# An antibody Fv against a Bacteroidota thioesterase

Our starting design is an antibody Fv that sits against a thioesterase from Bacteroidota, mostly along one arginine-rich loop.

Target sequence: MVKYVNKIRVRYNETDKMGIVYHGNYAVYFEASRLEMLRSRGLSYREMEEMGVMLPVAELKVKYIKSAYYDDVLDVEVTLRQKPSVRVLFDYSITNQNGELVATGSVTLACVDAVTRRPCRAPEYFLKCFPEFE

Starting design: VH: EVKLQESGGGLVQPGGSMKLSCVASGFTFSEHHMSWVRQSPEKGLEWVAEIATKFFNYATHYAESVKGKFIISRDDSKSRLYLQMNSLRAEDTGIYYCVLLSLEEPLFEYWGQGTSVTVSS VL: DIQLTQSPAFMAASPGEKVTITCSVSSSIKTEKLHWYQQKSETSPKPWIYGTSNLVSGVPVRFSGSGSGTSYSLTISSMEAEDAATYYCQQTYTVEITFGGGTKLEIK

Folding the sequences together gives this model.
């Protein structure tokens, strides 16, 4: 497994009137954090799409443990669970600036050929960015 | 254990219609793209049609040779795949296989035993 | 659409002989999109080699695949009796999936 930590500061527009992060924004935090993980490995989502592979979300799970508030600094730990194939599996753990667990979750992405819309394997240029699975 | 069982084949006259069915078990049917492939002595293996999952709005694709004649469909609640065949001709004669597209290896991983269709002039 | 032409259509080989079956593709495709199937008498086809050179789990290591662009091959380094079957190449590069005409391989 491969891990990456992304730091996110909660913005006002991500919260409700009580200053609490709206539950749907955790999916946005997950996405932003996995994109930073990929970028840290030299891989952009845009380049994958230009090379004919799409990564639609097949499944999203979120467990809400503790509220996060405006101006909190969240550590989003992304775990790439296993070697990507037709699916890419991410686990998430979010802690606040006090080290308290805020949320956990998982995202399953499907690798899809952009033209045929059929399942396809994660491309070699993706796999080369994660030599830990070799 | 993955199992695919086709039914509904038989003898039909040119211009006639026939509906094939495939019962699936041993896997989560709704997560897989499904296809029909036919086989004849003259043409060998020939992909016929494909239907995607609900995630892709059940999008369908057809071989040019059957476009406008055949309709692929699925019922995820019953784990069934169907092929409605209309305006049948002798060239549609063959063994029709229900085929599962693999999630891990995007190829035709599991095939049923086939059902025989004979279009007799 | 993309046509696949297999050669030879039929061949026989003695035990221990090297066997090569070719698949010619009418226009260039990606190697990840070329696959091979084995079909034995009175059974349905089975996946055998995927993405040109990757053996399906359980396929003997005496099988290999190679190729690029418009020319692909399946090789058996040392023919065994159980290898007698019909072999089909397949492309999944386009929306319309196509197969080769097959190569019937018999044991002498």

We number residues sequentially along each chain, without an antibody numbering scheme. Every structure and outcome here comes from computer prediction, and none has been confirmed by experiment.

The target's Arg118 meets heavy-chain Glu50 in a salt bridge, along with light-chain Thr94, Val95 and Ile97. Heavy-chain Glu31 and Glu105 pair with target Arg87 and Arg121, and light-chain Lys33 with target Asp113. Heavy-chain Phe55 and Phe56 cover nonpolar surface nearby. Each trial mutates the best design so far, which we call the template.

## Around the target's Pro119

Trial 1 combines heavy-chain P106Y with light-chain Y93N. The proline rests on target Pro119 and Cys120, while the tyrosine only grazes Thr116. The variant comes out ahead in the prediction and becomes the template. Tyr106 lies against Arg118 and Pro119, and heavy-chain Phe55 and Phe56 extend their contacts. Removing proline may let CDR-H3 settle better, although we cannot separate the two mutations.

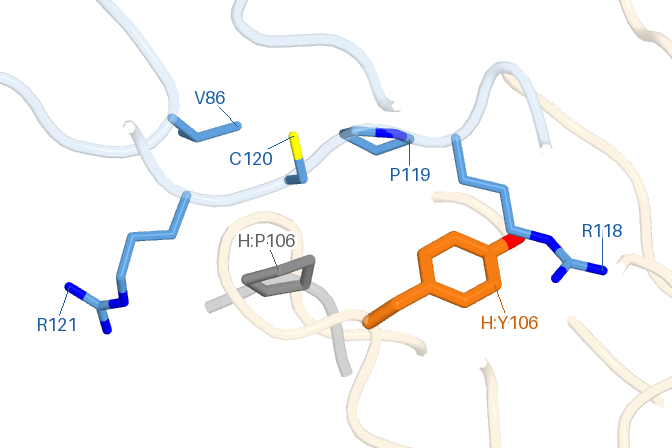
Heavy-chain P106Y beside target Arg118, Pro119 and Cys120, with the old side chain gray, the new one orange and target residues blue. Only one of the repeated predictions is pictured each time, with dashes for its possible hydrogen bonds; the description keeps to bonds found in a majority of the models.

Trial 2 makes heavy-chain F56V and Y106W. Phe56 covers target Val112 and Pro119, and Tyr106 touches Arg118 and Pro119. This pair is predicted to bind much more weakly. Trp106 keeps the tyrosine's partners, but Val56 no longer reaches Val112. Lost nonpolar contact is a plausible cause, though the bulkier tryptophan may contribute.

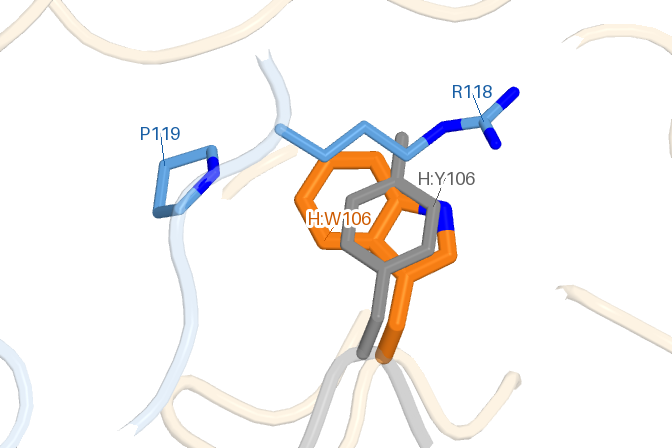
Heavy-chain Y106W with target Arg118 and Pro119.

Trial 3 brings heavy-chain H33W and E105D. The histidine touches target Pro119, and the glutamate pairs with Arg121. The design comes out ahead in the prediction, so both mutations carry forward. Trp33 spreads across Arg117, Arg118 and Pro119, while Asp105 preserves the salt bridge. A broad ring suits proline and the nonpolar stems of arginines, which may explain the gain, though the shorter acid could also help.

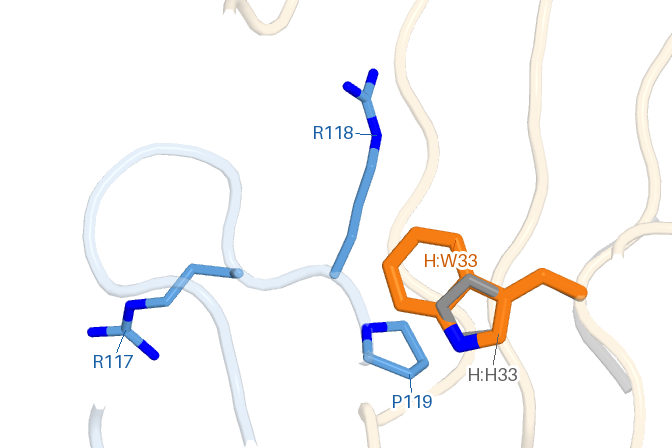
Heavy-chain H33W with target Arg117, Arg118 and Pro119.

## The CDR-H2 contact patch

In trial 4 we have heavy-chain F55V and F56I, plus light-chain T92V. Phe55 covers target Pro56, Val57, Ala58 and Ala110, Phe56 covers Val112 and Pro119, and Thr92 brushes Thr116 and Arg118. Predicted binding is weaker. Val55 retains only Ala58, Ile56 shifts to Arg117, and light-chain Lys33 loses its salt bridge. These smaller side chains seem unable to span the surface the rings cover.

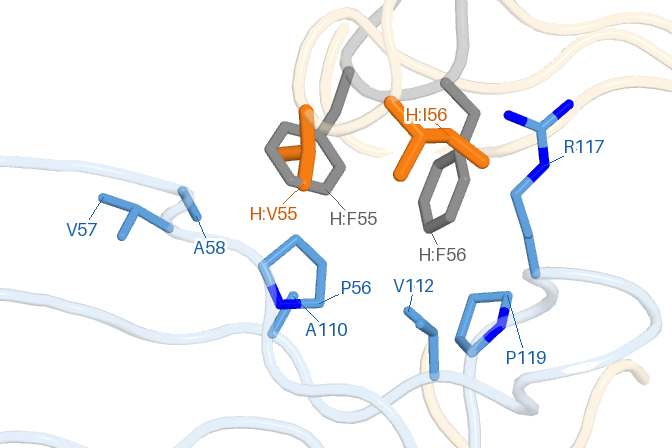
Heavy-chain F55V and F56I with target Pro56, Val57, Ala58, Ala110, Val112, Arg117 and Pro119.

Trial 5 joins heavy-chain F55D to light-chain K33N and T94R. Phe55 lies on its nonpolar patch, Lys33 pairs with target Asp113, and the Thr94 backbone hydrogen-bonds to Arg118. The combination falls behind in the prediction. Asp55 finds a salt bridge to target Arg87 but leaves the patch, Asn33 has no stable partner, and Arg94 keeps the backbone bond. One new ion pair apparently does not repay those losses.

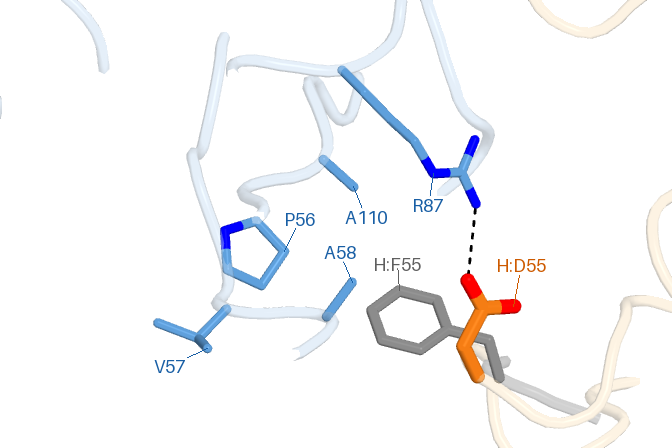
Heavy-chain F55D with target Pro56, Val57, Ala58, Arg87 and Ala110.

Trial 6 pairs heavy-chain F56L, at the contact with target Val112 and Pro119, with light-chain Y50V, where the framework tyrosine skims Arg121. The variant is predicted to bind more weakly. Leu56 only brushes Arg117, and Val50 makes no lasting contact. Position 56 appears to need a ring's shape as well as a nonpolar character, although the tyrosine's loss could count too.

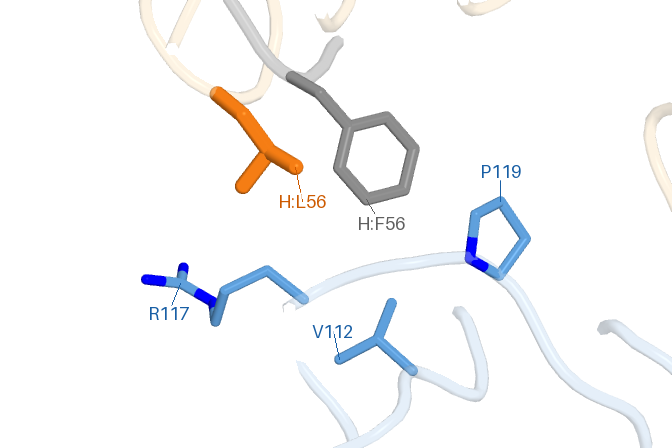
Heavy-chain F56L with target Val112, Arg117 and Pro119.

## The surroundings of target Arg118

Trial 7 introduces heavy-chain L101R and Y106Q with light-chain E96Q. Of the three old residues, only Tyr106 now touches the target steadily, at Arg118 and Pro119. This variant is predicted to bind more tightly and becomes the template. Gln106 stays on Pro119, heavy-chain Glu50 regains packing against Arg118, and Gln96 makes no steady contact. Arg101 sits near Arg118, where like charges should repel, so the contacts do not readily explain the gain.

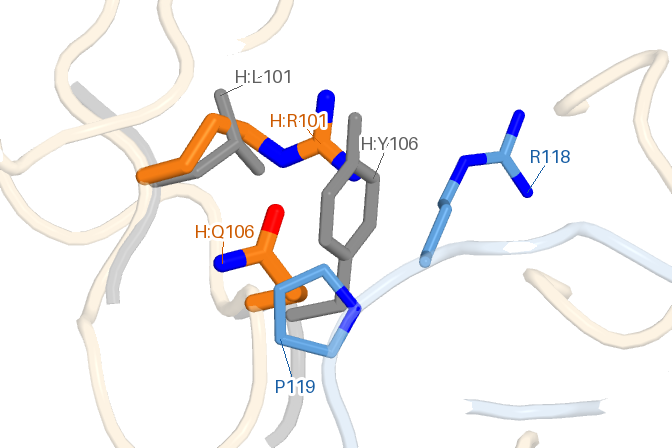
Heavy-chain Y106Q and L101R with target Arg118 and Pro119.

Trial 8 tests heavy-chain W33F and Q106P. The tryptophan lies on target Arg118 and Pro119, and the glutamine on Pro119. The result is far behind in the prediction. Phe33 keeps both partners, whereas Pro106 hardly reaches Pro119. We might suspect the proline, which restricts the backbone and cannot donate a hydrogen bond.

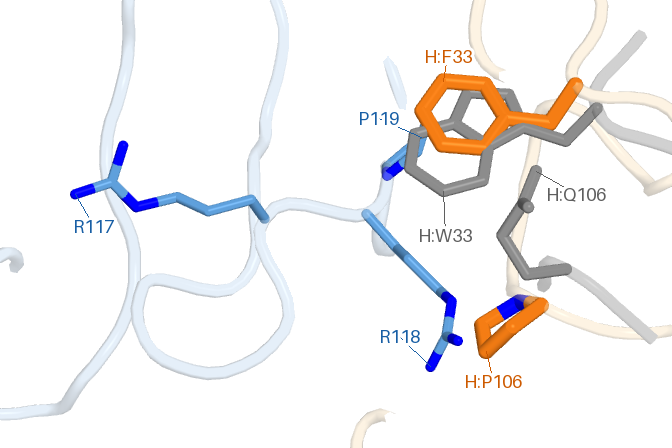
Heavy-chain W33F and Q106P with target Arg117, Arg118 and Pro119.

Trial 9 makes light-chain T92S and I97T. Thr92 grazes target Thr116 and Arg118, while Ile97 presses against Arg118. Predicted binding weakens. Ser92 behaves much like the threonine, but Thr97 loses steady contact, and heavy-chain Glu50 no longer packs against Arg118. A smaller, polar residue at 97 probably gives that arginine less support.

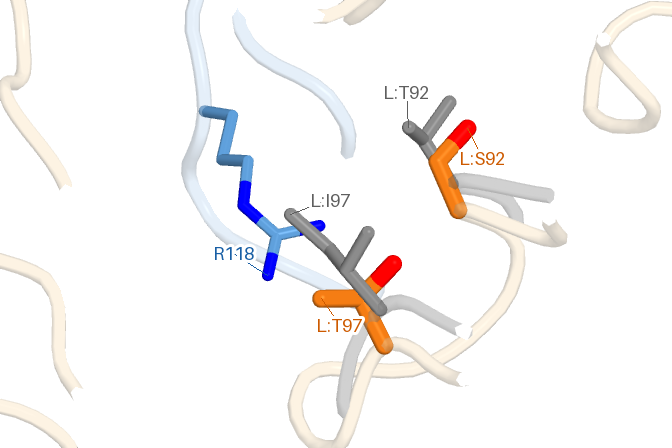
Light-chain T92S and I97T with target Arg118.

Trial 10 combines heavy-chain W33E and R101Q with light-chain V95D. Trp33 covers target Arg118 and Pro119, Arg101 is near Arg118, and Val95 touches Thr116 while its backbone bonds to Arg118. The design is predicted to bind far more weakly. Glu33 scarcely meets Pro119, Gln101 has no steady partner, and Asp95 keeps only the backbone bond. Both CDR-H2 phenylalanines also shift. Even beside arginines, acids seem poor substitutes for close packing.

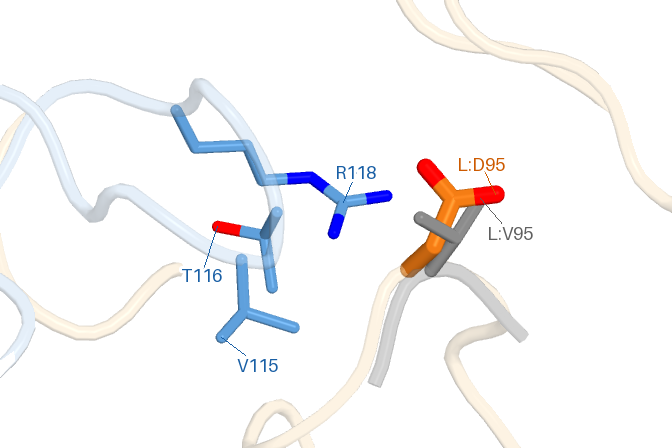
Light-chain V95D with target Val115, Thr116 and Arg118.

Trial 11 takes heavy-chain F56Y, over target Val112 and Pro119, and light-chain T94V, at the backbone bond to Arg118. The prediction is about level, and the template stays. All those contacts survive. This fits a need for an aromatic ring at 56, and a role at 94 that depends mainly on the backbone.

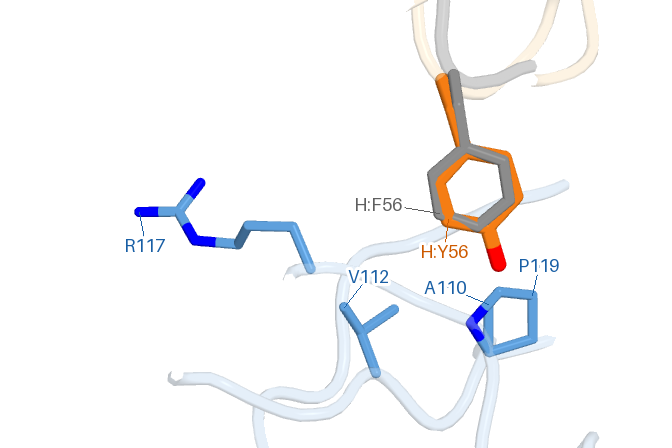
Heavy-chain F56Y with target Ala110, Val112, Arg117 and Pro119.

Trial 12 makes heavy-chain E50I and D105E, changing the salt-bridge partners of target Arg118 and Arg121, respectively. It comes out far behind in the prediction. No reliable binding pose emerges, so we cannot read new contacts. Since glutamate at 105 pairs with Arg121 in the starting design, removing the charge at 50 is the likelier cause.

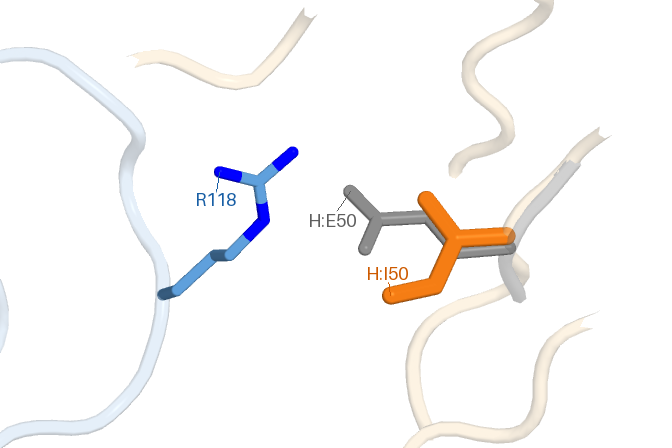
Heavy-chain E50I with target Arg118, the variant overlaid on the template's pose.

## CDR-H3, CDR-H1 and the light-chain edge

Trial 13 pairs heavy-chain W33F, on target Arg118 and Pro119, with heavy-chain L103E, where leucine lightly touches Val86 and Pro119. Predicted binding is essentially unchanged, and neither mutation is kept. Phe33 holds both contacts, while Glu103 meets Val86 and forms a salt bridge with Arg87. Phenylalanine thus looks acceptable at 33, pointing to proline in trial 8, unless the new bridge masks a cost.

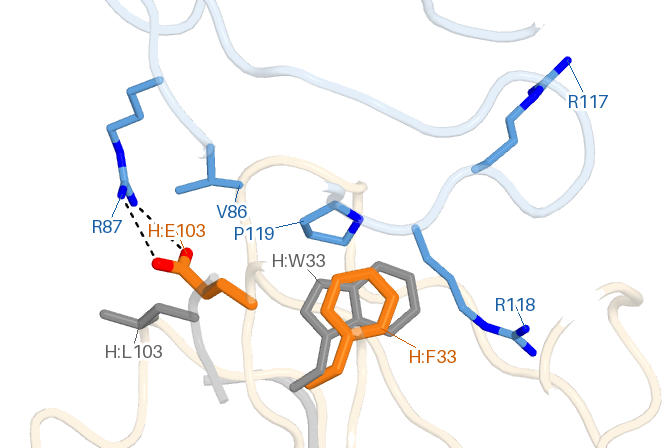
Heavy-chain W33F and L103E with target Val86, Arg87, Arg118 and Pro119.

Trial 14 brings heavy-chain R101S and light-chain K30D. The arginine sits near target Arg118, and the lysine just reaches Met51. The pair comes out behind in the prediction. Neither new residue contacts the target steadily, and heavy-chain Gln106 slips off Pro119. Relieving the apparent repulsion brings no net benefit here, and the contacts leave the reason unclear.

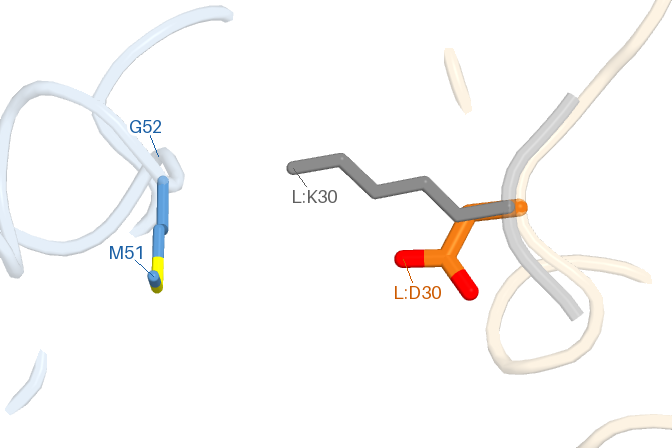
Light-chain K30D with target Met51 and Gly52.

Trial 15 combines heavy-chain W33N, at the contact with target Arg118 and Pro119, and light-chain K33L, at the salt bridge to Asp113. Binding is predicted to be much weaker. The variant has no dependable pose. It gives up both an aromatic surface and an ion pair, and either loss could be responsible.

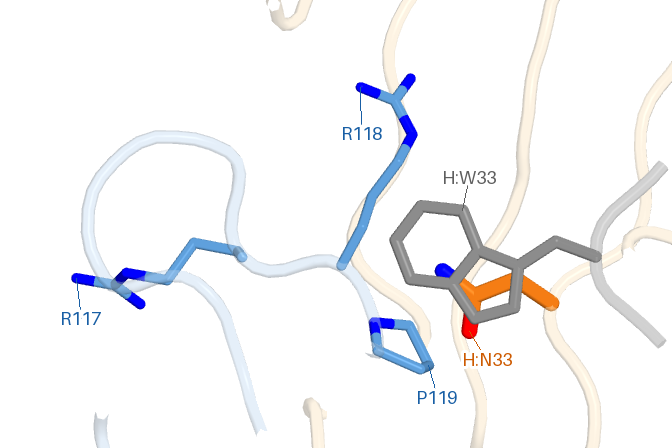
Heavy-chain W33N with target Arg117, Arg118 and Pro119.

Trial 16 makes heavy-chain L103F and light-chain T94S. Leu103 skims target Val86 and Pro119, and Thr94 supplies its backbone bond to Arg118. The prediction shows little difference, so we keep the template. Phe103 settles against Val86 and Arg87, and Ser94 retains the bond. Both positions appear tolerant, and extra contact at 103 brings no evident gain.

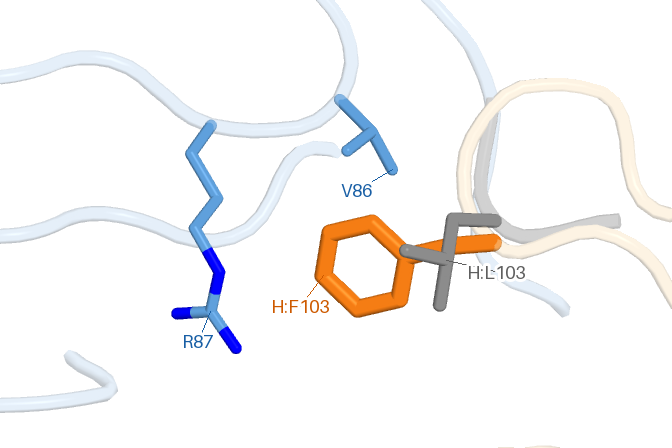
Heavy-chain L103F with target Val86 and Arg87.

Trial 17 restores two starting residues through heavy-chain Q106P and light-chain N93Y. Gln106 rests on target Pro119, and Asn93 grazes Thr116. The variant lands far behind in the prediction. Pro106 contacts Val86, Cys120 and Arg121 instead of Pro119, while Tyr93 still just brushes Thr116. Together with trials 1 and 8, this suggests that proline holds CDR-H3 in a less suitable shape, though no trial changes it alone.

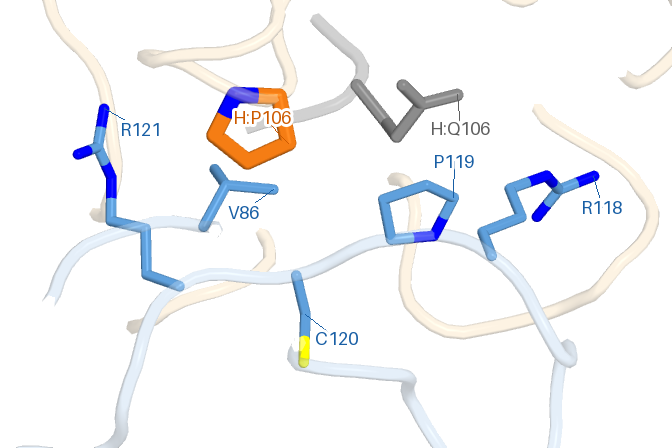
Heavy-chain Q106P with target Val86, Arg118, Pro119, Cys120 and Arg121.

## What this surface wants

The best design is the template from trial 7, carrying heavy-chain H33W, L101R, E105D and P106Q and light-chain Y93N and E96Q. It is predicted to bind far more tightly than the start, with moderate confidence in the modelled interface.

Final design: VH: EVKLQESGGGLVQPGGSMKLSCVASGFTFSEHWMSWVRQSPEKGLEWVAEIATKFFNYATHYAESVKGKFIISRDDSKSRLYLQMNSLRAEDTGIYYCVLRSLEDQLFEYWGQGTSVTVSS VL: DIQLTQSPAFMAASPGEKVTITCSVSSSIKTEKLHWYQQKSETSPKPWIYGTSNLVSGVPVRFSGSGSGTSYSLTISSMEAEDAATYYCQQTNTVQITFGGGTKLEIK

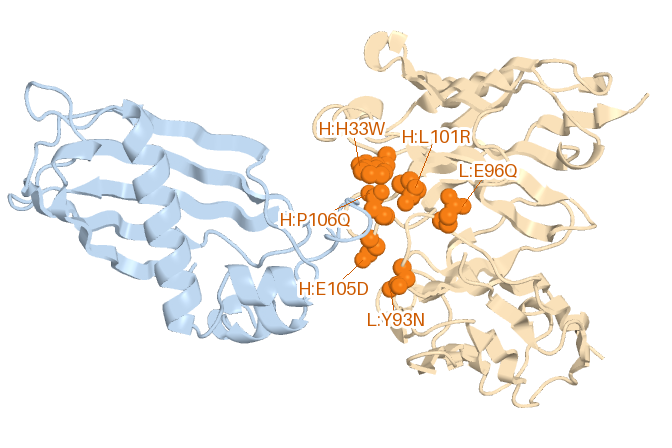
The whole final complex, with the target pale blue, the binder pale orange and the side chains that differ from the start as orange spheres.

Because mutations come in groups, our advice on single positions is inference. The predictions favor aromatic residues at heavy-chain 33, over target Arg118 and Pro119, at 55, over Pro56 to Ala58 and Ala110, and at 56, over Val112 and Pro119. They favor heavy-chain Glu50 facing Arg118, heavy-chain Glu104 and Asp105 facing Arg121, and light-chain Lys33 facing Asp113. Nonpolar light-chain Val95 and Ile97 support the target's Thr116 and Arg118.

Glutamine at heavy-chain 106 and arginine at 101 belong to the favored combination, though the arginine's role is unexplained. Heavy-chain 103 and light-chain 94 appear to accept varied side chains. The predictions argue against proline at heavy-chain 106, against replacing the three aromatic residues with aliphatic or polar ones, and against removing the charges that meet the target's Arg118 and Asp113.